The target is a bacterial 7,8-dihydroneopterin aldolase: MGIITVSGIKLYAYHGCMQEEAKIGSDYEVDIMIESDLSKAAMSDNLKQTVDYVAVNKIVTEEMAIRSNLLEHVVQRIIAKLTNNHPEIVFMEVSVAKLNPPINGNVNRVVVTEFFEKPLDDLQ

The starting antibody Fv, with each chain numbered sequentially, is: VH: QVQLVQSGAEVKKPGSSVKVSCKASGGTLSSYTLSWVRQAPGQGLEWMGRIFPRSGTTNYAQKFQGRVTITADKSTSTAYMELSSLRSEDTAVYYCARYKGVIKGDLYTTTLYVWGQGTAVTVSS VL: DIQMTQSPSSLSASVGDRVTITCRASQSVYESLSWYQQKPGKAPKLLIYAADTLESGVPSRFSGSGSGTDFTLTITSLQPEDFATYYCQQNLTTPLTFGQGTKVEIK

This is the structural model for those sequences.
């Protein structure tokens, strides 16, 4: 098992339900932890089968550039794209933080976190 | 087949706590991701919270925040839901249900595909 | 929280009828929606996930459609064993809320 953590991906994006959010945008920070089954890559000596931080950053940047009303939707798109492109991923945690959100109170950030977990069922 | 078997019915007094267990059987699990859902008599389904045992992360519905604790013991493949400060309106059947994650197009989503048999909890004086 | 509203709250139909149940979300949930069947005294059973994908072992007379805020469960030829209450659930954001249910009674 291999672990990659990509922390503090800083982006400007326009997510949210409010009109101001779509026009003005906000600063965002994305954190991703990925656990991969590297047994196939190690056996074949094929490093192209492994997810790396360049691939993660590219996918995050692309998906964050597509506006969504809900941060949960963005997180689900990131998970889907990474798992589709990298079937070796067995577990993933994705956090998307909107910094200085336009909500009531003194809130520094709103964070949405979601997990991917490949089923280890023995249904076969 | 994976099956979820829950602990038996309980009768509790107001102000006390209840801890319901949910054991996975009939298969091999290295991780045990699940939700807890309750149903009051004659009422609909109400999602309470979930746990990802691999990370220990939980999410609770705001209504239960501060009163519910969901835990998992991977060595016994058993999850627990503890609800404290019980009231008569907590009388319900409590279900555990296992997640599966699915990809449809460019969207990752989840669903509750295996359910436990339910645990009746009665809160009365 | 995303509220899920089902319609109708109950209905009566004959064996062989086409039955349609709707579910409306208070905001878009995209395709992140599940349908469950629950018979009296039993746990819910998954029928459809991701709005329109039939769970393994579920009869083909059940189908789902919709995206965004409006979703439909259809039973194309109602059978005696389909007497049950049906629930939708959004799977996009916690709390993963359910609709209030639709009771289907067979005449």
């Amino acid at each position: 098992m291999g672990i990659i953590t990509v922390s503090g991906i800083k982006l400007y994006a326009y997510h949210g339900c409010m009109q101001e959010e779509a026009k003005i945008g906000s600063d965002y920070e994305v954190d991703i932890m990925i656990e991969s089954d590297l047994s196939k890559a190690a056996m074949s000596d094929n490093l192209k089968q492994t997810v790396d931080y360049v691939a993660v950053n590219k996918i995050v940047t692309e998906e964050m550039a597509i506006r969504s009303n809900l941060l949960e939707h963005v997180v689900q798109r990131i998970i889907a794209k990474l798992t589709n492109n990298h079937p070796e991923i067995v577990f993933m945690e994705v956090s998307v933080a909107k910094l200085n959100p336009p909500i009531n109170g003194n809130v520094n950030r709103v964070v949405v976190t979601e997990f991917f977990e490949k089923p280890l069922d023995d249904l076969q | 087949q994976v099956q979820l078997v829950q602990s038996g019915a309980e009768v509790k007094k107001p102000g006390s706590s209840v801890k319901v267990s949910c054991k996975a059987s009939g298969g091999t699990l290295s991780s045990y991701t699940l939700s807890w859902v309750r149903q009051a008599p004659g009422q609909g389904l109400e999602w309470m919270g979930r746990i990802f045992p691999r990370s220990g992360t939980t999410n609770y519905a705001q209504k239960f925040q501060g009163r519910v604790t969901i835990t998992a013991d991977k060595s016994t493949s058993t999850a627990y839901m503890e609800l404290s400060s019980l009231r008569s309106e907590d009388t319900a059947v409590y279900y555990c249900a296992r997640y599966k994650g699915v990809i449809k197009g460019d969207l990752y989503t989840t669903t509750l595909y295996v359910w436990g048999q339910g645990t009746a909890v009665t809160v009365s004086s | 929280d995303i509220q899920m509203t089902q319609s109708p709250s109950s209905l009566s139909a004959s064996v062989g009828d086409r039955v349609t149940i709707t579910c409306r979300a208070s905001q878009s949930v995209y395709e992140s929606l599940s349908w469950y069947q629950q018979k009296p005294g039993k746990a819910p059973k998954l029928l459809i996930y991701a709005a329109d994908t039939l769970e393994s072992g579920v009869p083909s007379r059940f189908s789902g459609s919709g995206s965004g805020t409006d979703f439909t469960l259809t039973i194309t030829s109602l059978q005696p064993e389909d007497f049950a209450t049906y629930y939708c659930q959004q799977n996009l954001t916690t709390p993963l809320t359910f609709g209030q249910g639709t009771k289907v009674e067979i005449k």

All structures and binding effects here are computed predictions, not experimental findings.

The first mutant is VH L107Y + VL Q27M. VH L107 rests against target Q76, and VL Q27 against target L70. This variant is predicted to bind about as tightly as the starting design, which remains the running best. The tyrosine shifts to target H73 and the methionine stays on L70, apparently trading like for like.

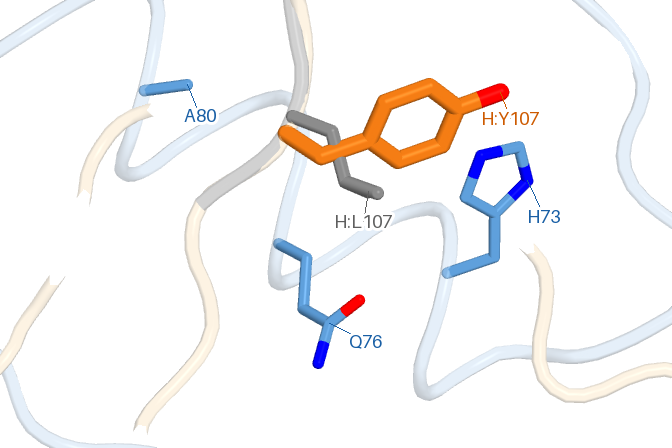
VH L107Y near target H73, Q76 and A80, with the old side chain gray, the new one orange and target residues blue. Only one of the repeated predictions is pictured each time, with dashes for its possible hydrogen bonds; the text follows the consensus of the predictions, so the two can differ.

VL T93A replaces a threonine that touches target E72 and hydrogen-bonds to it. In terms of predicted binding, this mutant is superior and becomes the running best. Alanine keeps the packing but loses the bond, so contacts alone do not explain the gain. Perhaps the hydroxyl does not repay the cost of shedding its water.

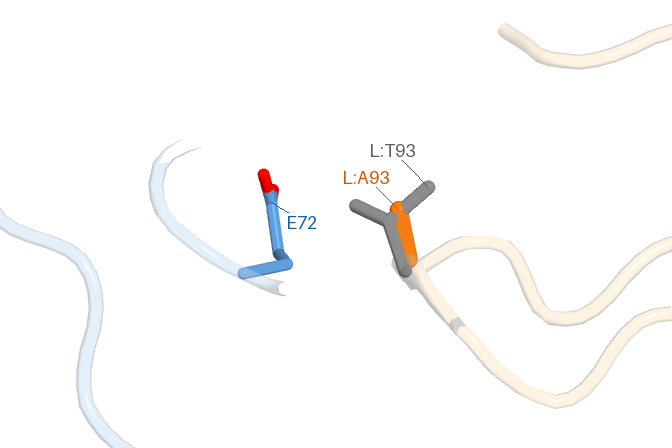
VL T93A beside target E72.

In VL S32A + L92A, the original serine hydrogen-bonds to target Q76, and the leucine lies against target L70, E72 and H73. According to the structural model, binding is essentially unaffected, and the pair is dropped. VL A32 has no lasting contact, while the backbone of VL A92 bonds to Q76, possibly offsetting the losses.

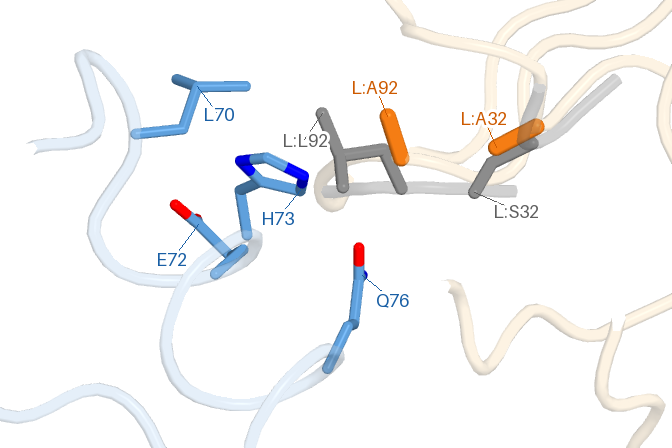
VL S32A + L92A with target L70, E72, H73 and Q76.

VH T33Y + F52H changes a threonine bonded to target E117 and a phenylalanine resting on target F115. Predicted binding improves, making this the running best. VH Y33 hydrogen-bonds to target E114 and packs against F115, while VH H52 touches target F91, F115 and E117 and bonds to the last. Rings with polar groups plausibly suit this mixed aromatic and acidic surface, though neither replacement can be credited alone.

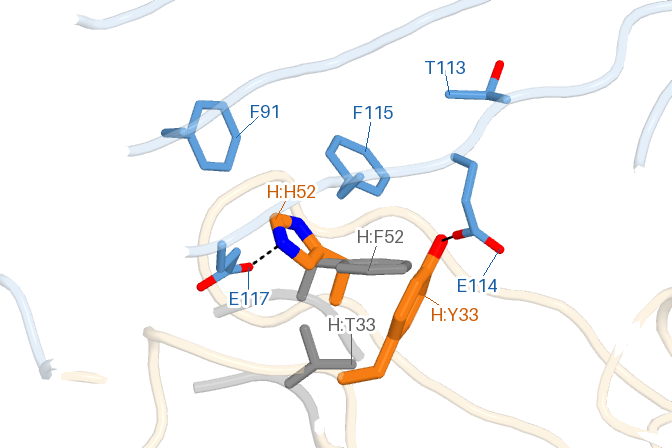
VH T33Y + F52H with target F91, E114, F115 and E117.

VH S30R + R98K alters a serine with no lasting target contact and an arginine salt-bridged to target D121. The variant is expected to bind about as tightly as the running best and is not kept. VH R30 only grazes target L120 and L123, and VH K98 loses the bridge, suggesting that the target's tail contributes little.

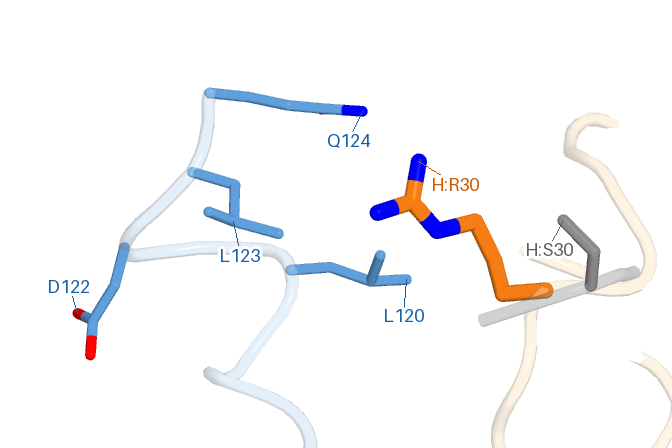
VH S30R near target L120, D122, L123 and Q124.

VH R50Y + L107T replaces the arginine salt-bridged to target E114 and the leucine against target Q76. For predicted binding, this mutant is far inferior to the running best and is discarded. The model cannot place it reliably, so there are no contacts to interpret. Lost charge, a crowding ring or a shortened loop side chain could each be responsible.

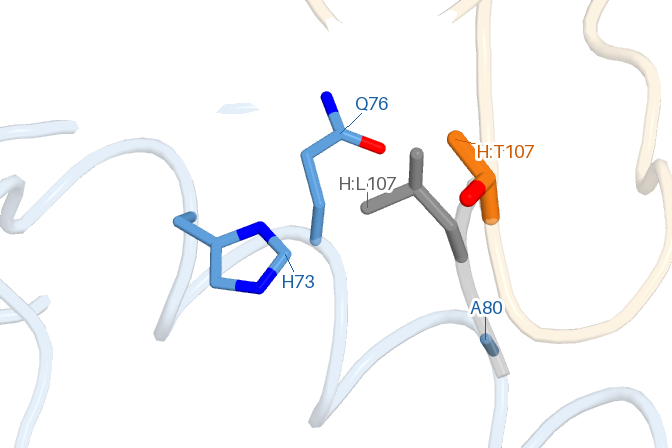
VH L107T with target H73, Q76 and A80.

In VH I103K + D106E, the isoleucine sits on target A80, and the aspartate brushes target Q76, R77 and A80. The model leaves binding about unchanged, so the running best stands. The lysine hydrogen-bonds to target T83 and N84, while the glutamate stays marginal. The new bonds may merely balance losses, including the one from the VH G105 backbone to N84.

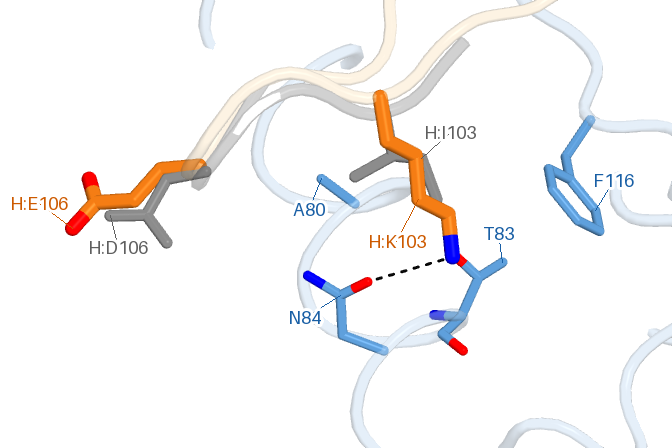
VH I103K + D106E with target A80, T83, N84 and F116.

VH I103V trims the same isoleucine on target A80 by one carbon. Computed binding remains comparable, and the replacement is not adopted. Valine still reaches A80, so the extra carbon seems dispensable here.

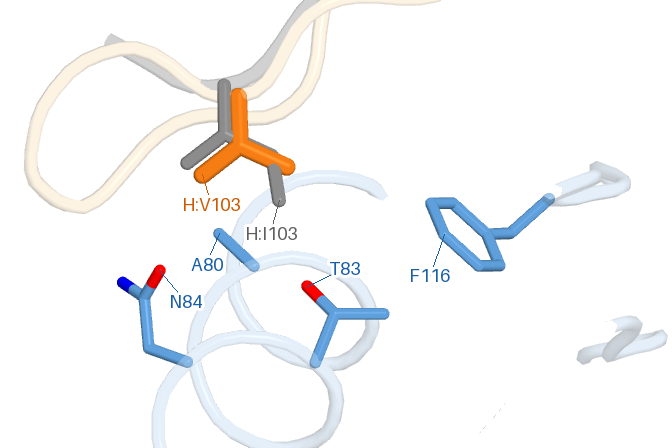
VH I103V with target A80, T83, N84 and F116.

VH Y33V + VL L92Q removes the tyrosine that engages target E114 and F115, and the leucine on target L70, E72 and H73. This variant is predicted to bind less tightly than the running best and is set aside. Valine keeps F115 but cannot bond to E114, while glutamine exchanges the leucine's packing for bonds to target Q76. Since an earlier mutant tolerates alanine at VL 92, the lost tyrosine is the likelier cause, though it is not isolated.

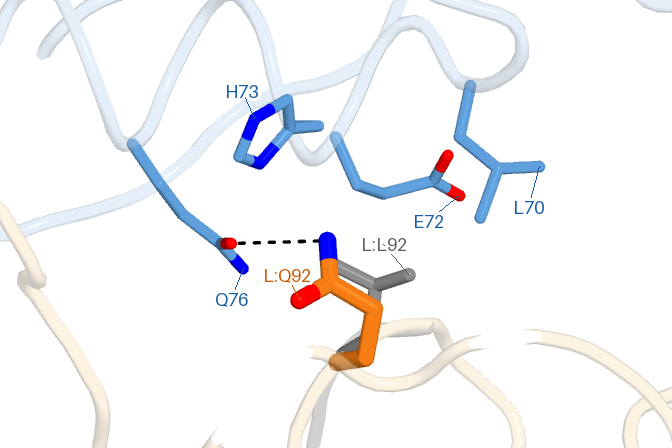
VL L92Q with target L70, E72, H73 and Q76.

VH R50K + VL L92A changes the salt-bridge partner of target E114 and again the leucine on target L70, E72 and H73. In predicted binding it is on par with the running best, which stays. The lysine hardly reaches E114, and the alanine's backbone again bonds to target Q76. The bridge itself thus seems optional, so the earlier setback with VH R50Y + L107T probably involves more than its loss.

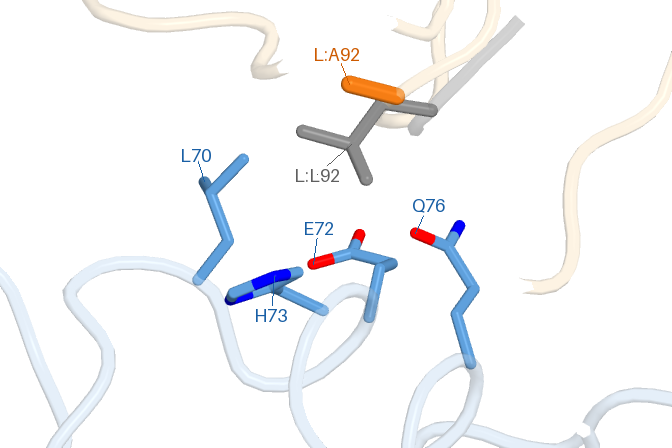
VL L92A with target L70, E72, H73 and Q76.

VH Y108Q + VL L92I pairs a change to that leucine with one to a tyrosine lying across target Q76, I79, A80 and F116, bonded to the backbones of Q76 and F115. According to the model, binding increases, and this becomes the running best. Glutamine keeps both bonds, still packs on Q76 and I79, and adds a hydrogen bond to Q76. VL I92 holds L70 and E72, while VH I103 now reaches F116 and VH Y32 engages F115. A slimmer polar side chain may let its neighbors settle closer.

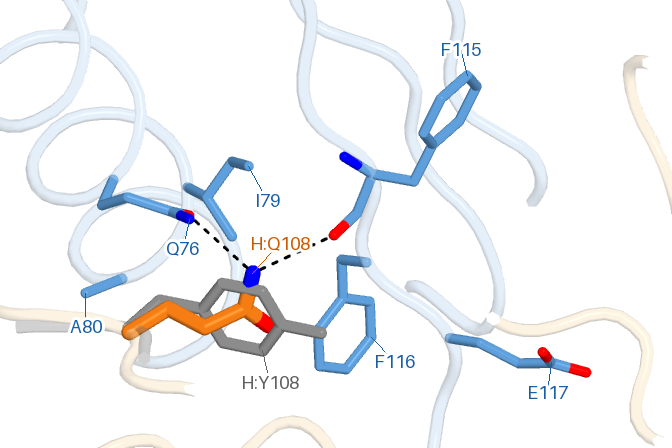
VH Y108Q with target Q76, I79, A80, F115 and F116.

VH Y32F + Q108Y removes a hydroxyl bonded to the backbone of target F115 and replaces the glutamine bonded to target Q76 and F115. Predicted binding deteriorates, and the pair is rejected. VH F32 packs on target F115, F116 and E117 but lacks the hydroxyl's bond. VH Y108 covers more surface, yet the extra Q76 bond disappears and VH I103 loses target A80 and F116. Either replacement could be responsible.

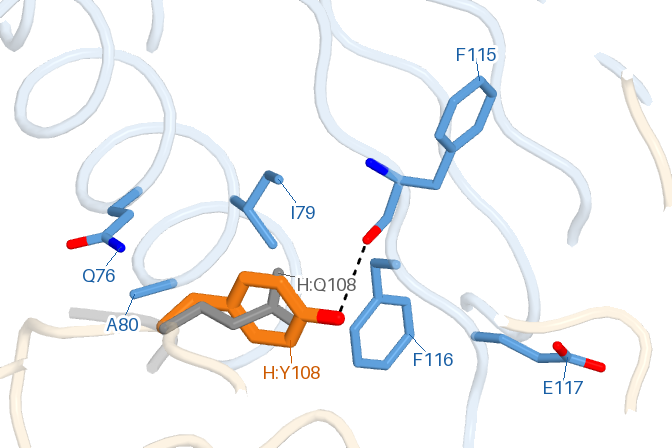
VH Q108Y with target Q76, I79, A80, F115 and F116.

VH Q108Y + VL T53N combines the same glutamine replacement with one at a threonine that has no stable target contact. The variant is expected to bind less tightly than the running best and is dropped. The asparagine makes no lasting contact either, which points to VH 108, where tyrosine again lacks the extra bond to target Q76.

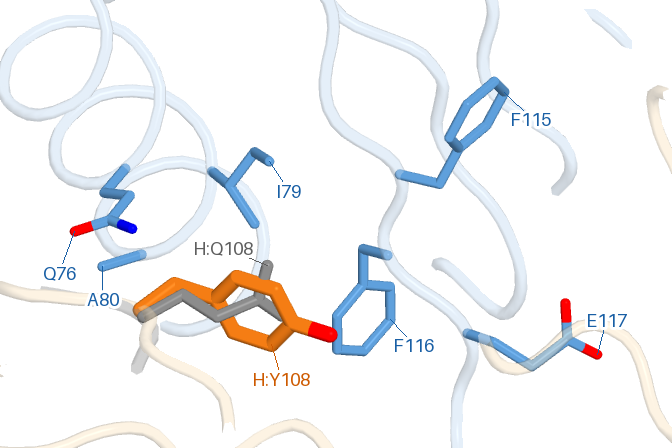
VH Q108Y with target Q76, I79, A80, F115 and F116.

VH D106N + Q108Y replaces that glutamine along with the aspartate skimming target Q76, R77 and A80. Modelled binding is inferior, so the running best is retained. The asparagine is just as peripheral. All three returns to tyrosine lose the extra Q76 bond and the contact of VH I103 with target F116, supporting the inference that glutamine fits better.

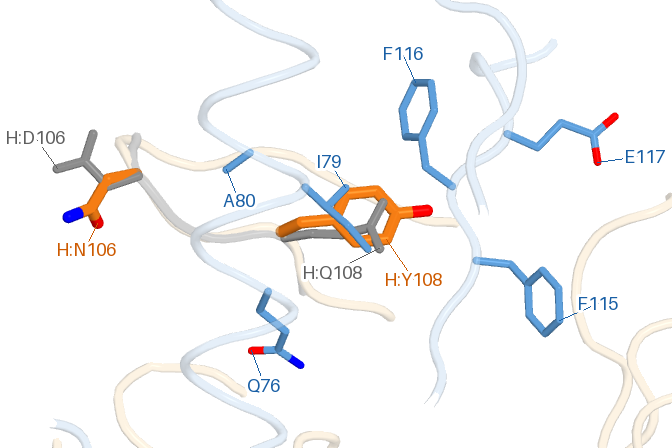
VH D106N + Q108Y with target Q76, I79, A80, F115 and F116.

VH Y33H + I103W changes the tyrosine on target E114 and F115 and the isoleucine on target A80 and F116. According to the model, binding decreases sharply, and the mutant is discarded. No trustworthy arrangement emerges. Tryptophan may be too bulky, or histidine too short to reach E114, but the two cannot be separated.

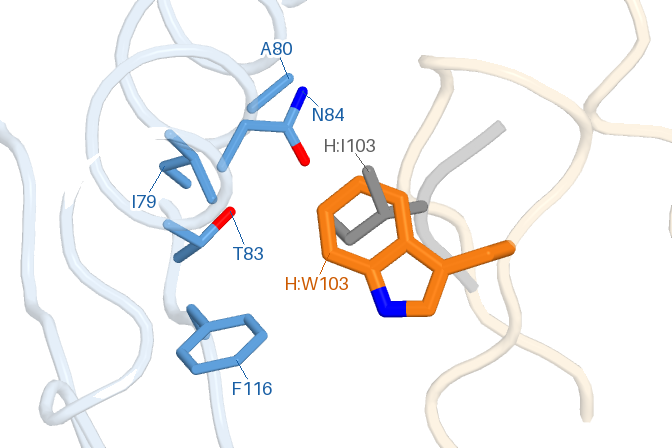
VH I103W with target I79, A80, T83, N84 and F116.

The best design overall carries VH T33Y + F52H + Y108Q and VL L92I + T93A. It has a confidently modelled interface and is predicted to bind far better than the start: VH: QVQLVQSGAEVKKPGSSVKVSCKASGGTLSSYYLSWVRQAPGQGLEWMGRIHPRSGTTNYAQKFQGRVTITADKSTSTAYMELSSLRSEDTAVYYCARYKGVIKGDLQTTTLYVWGQGTAVTVSS VL: DIQMTQSPSSLSASVGDRVTITCRASQSVYESLSWYQQKPGKAPKLLIYAADTLESGVPSRFSGSGSGTDFTLTITSLQPEDFATYYCQQNIATPLTFGQGTKVEIK

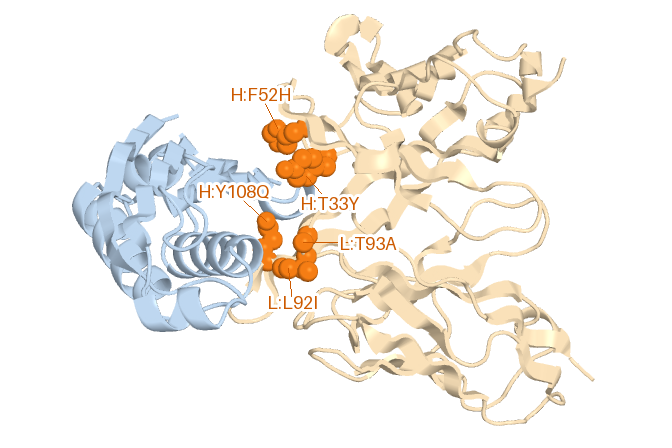
The whole final complex, with the target pale blue, the binder pale orange and side chains that differ from the start as orange spheres.

The predictions favor a binder that spans the target's strands and neighboring helix. At target E114, F115 and E117, they favor rings with polar groups: tyrosine at VH 32 and 33, and histidine at VH 52, which also touches target F91. VH R54 pairs with target E35, though it is never varied, and VH 50 accepts arginine or lysine opposite E114.

On the helix, they favor glutamine at VH 108, bonding to target Q76 and the F115 backbone, with a moderate-sized side chain at VH 103 over target A80. Near target L70 and E72, alanine is preferred to threonine at VL 93, while VL 92 tolerates several nonpolar sizes.

The predictions argue against restoring tyrosine at VH 108 and against the pairs VH R50Y + L107T, VH Y33H + I103W and VH Y33V + VL L92Q. Changes near the target's tail, or new bonds to target T83 and N84, bring no predicted gain in the combinations tried.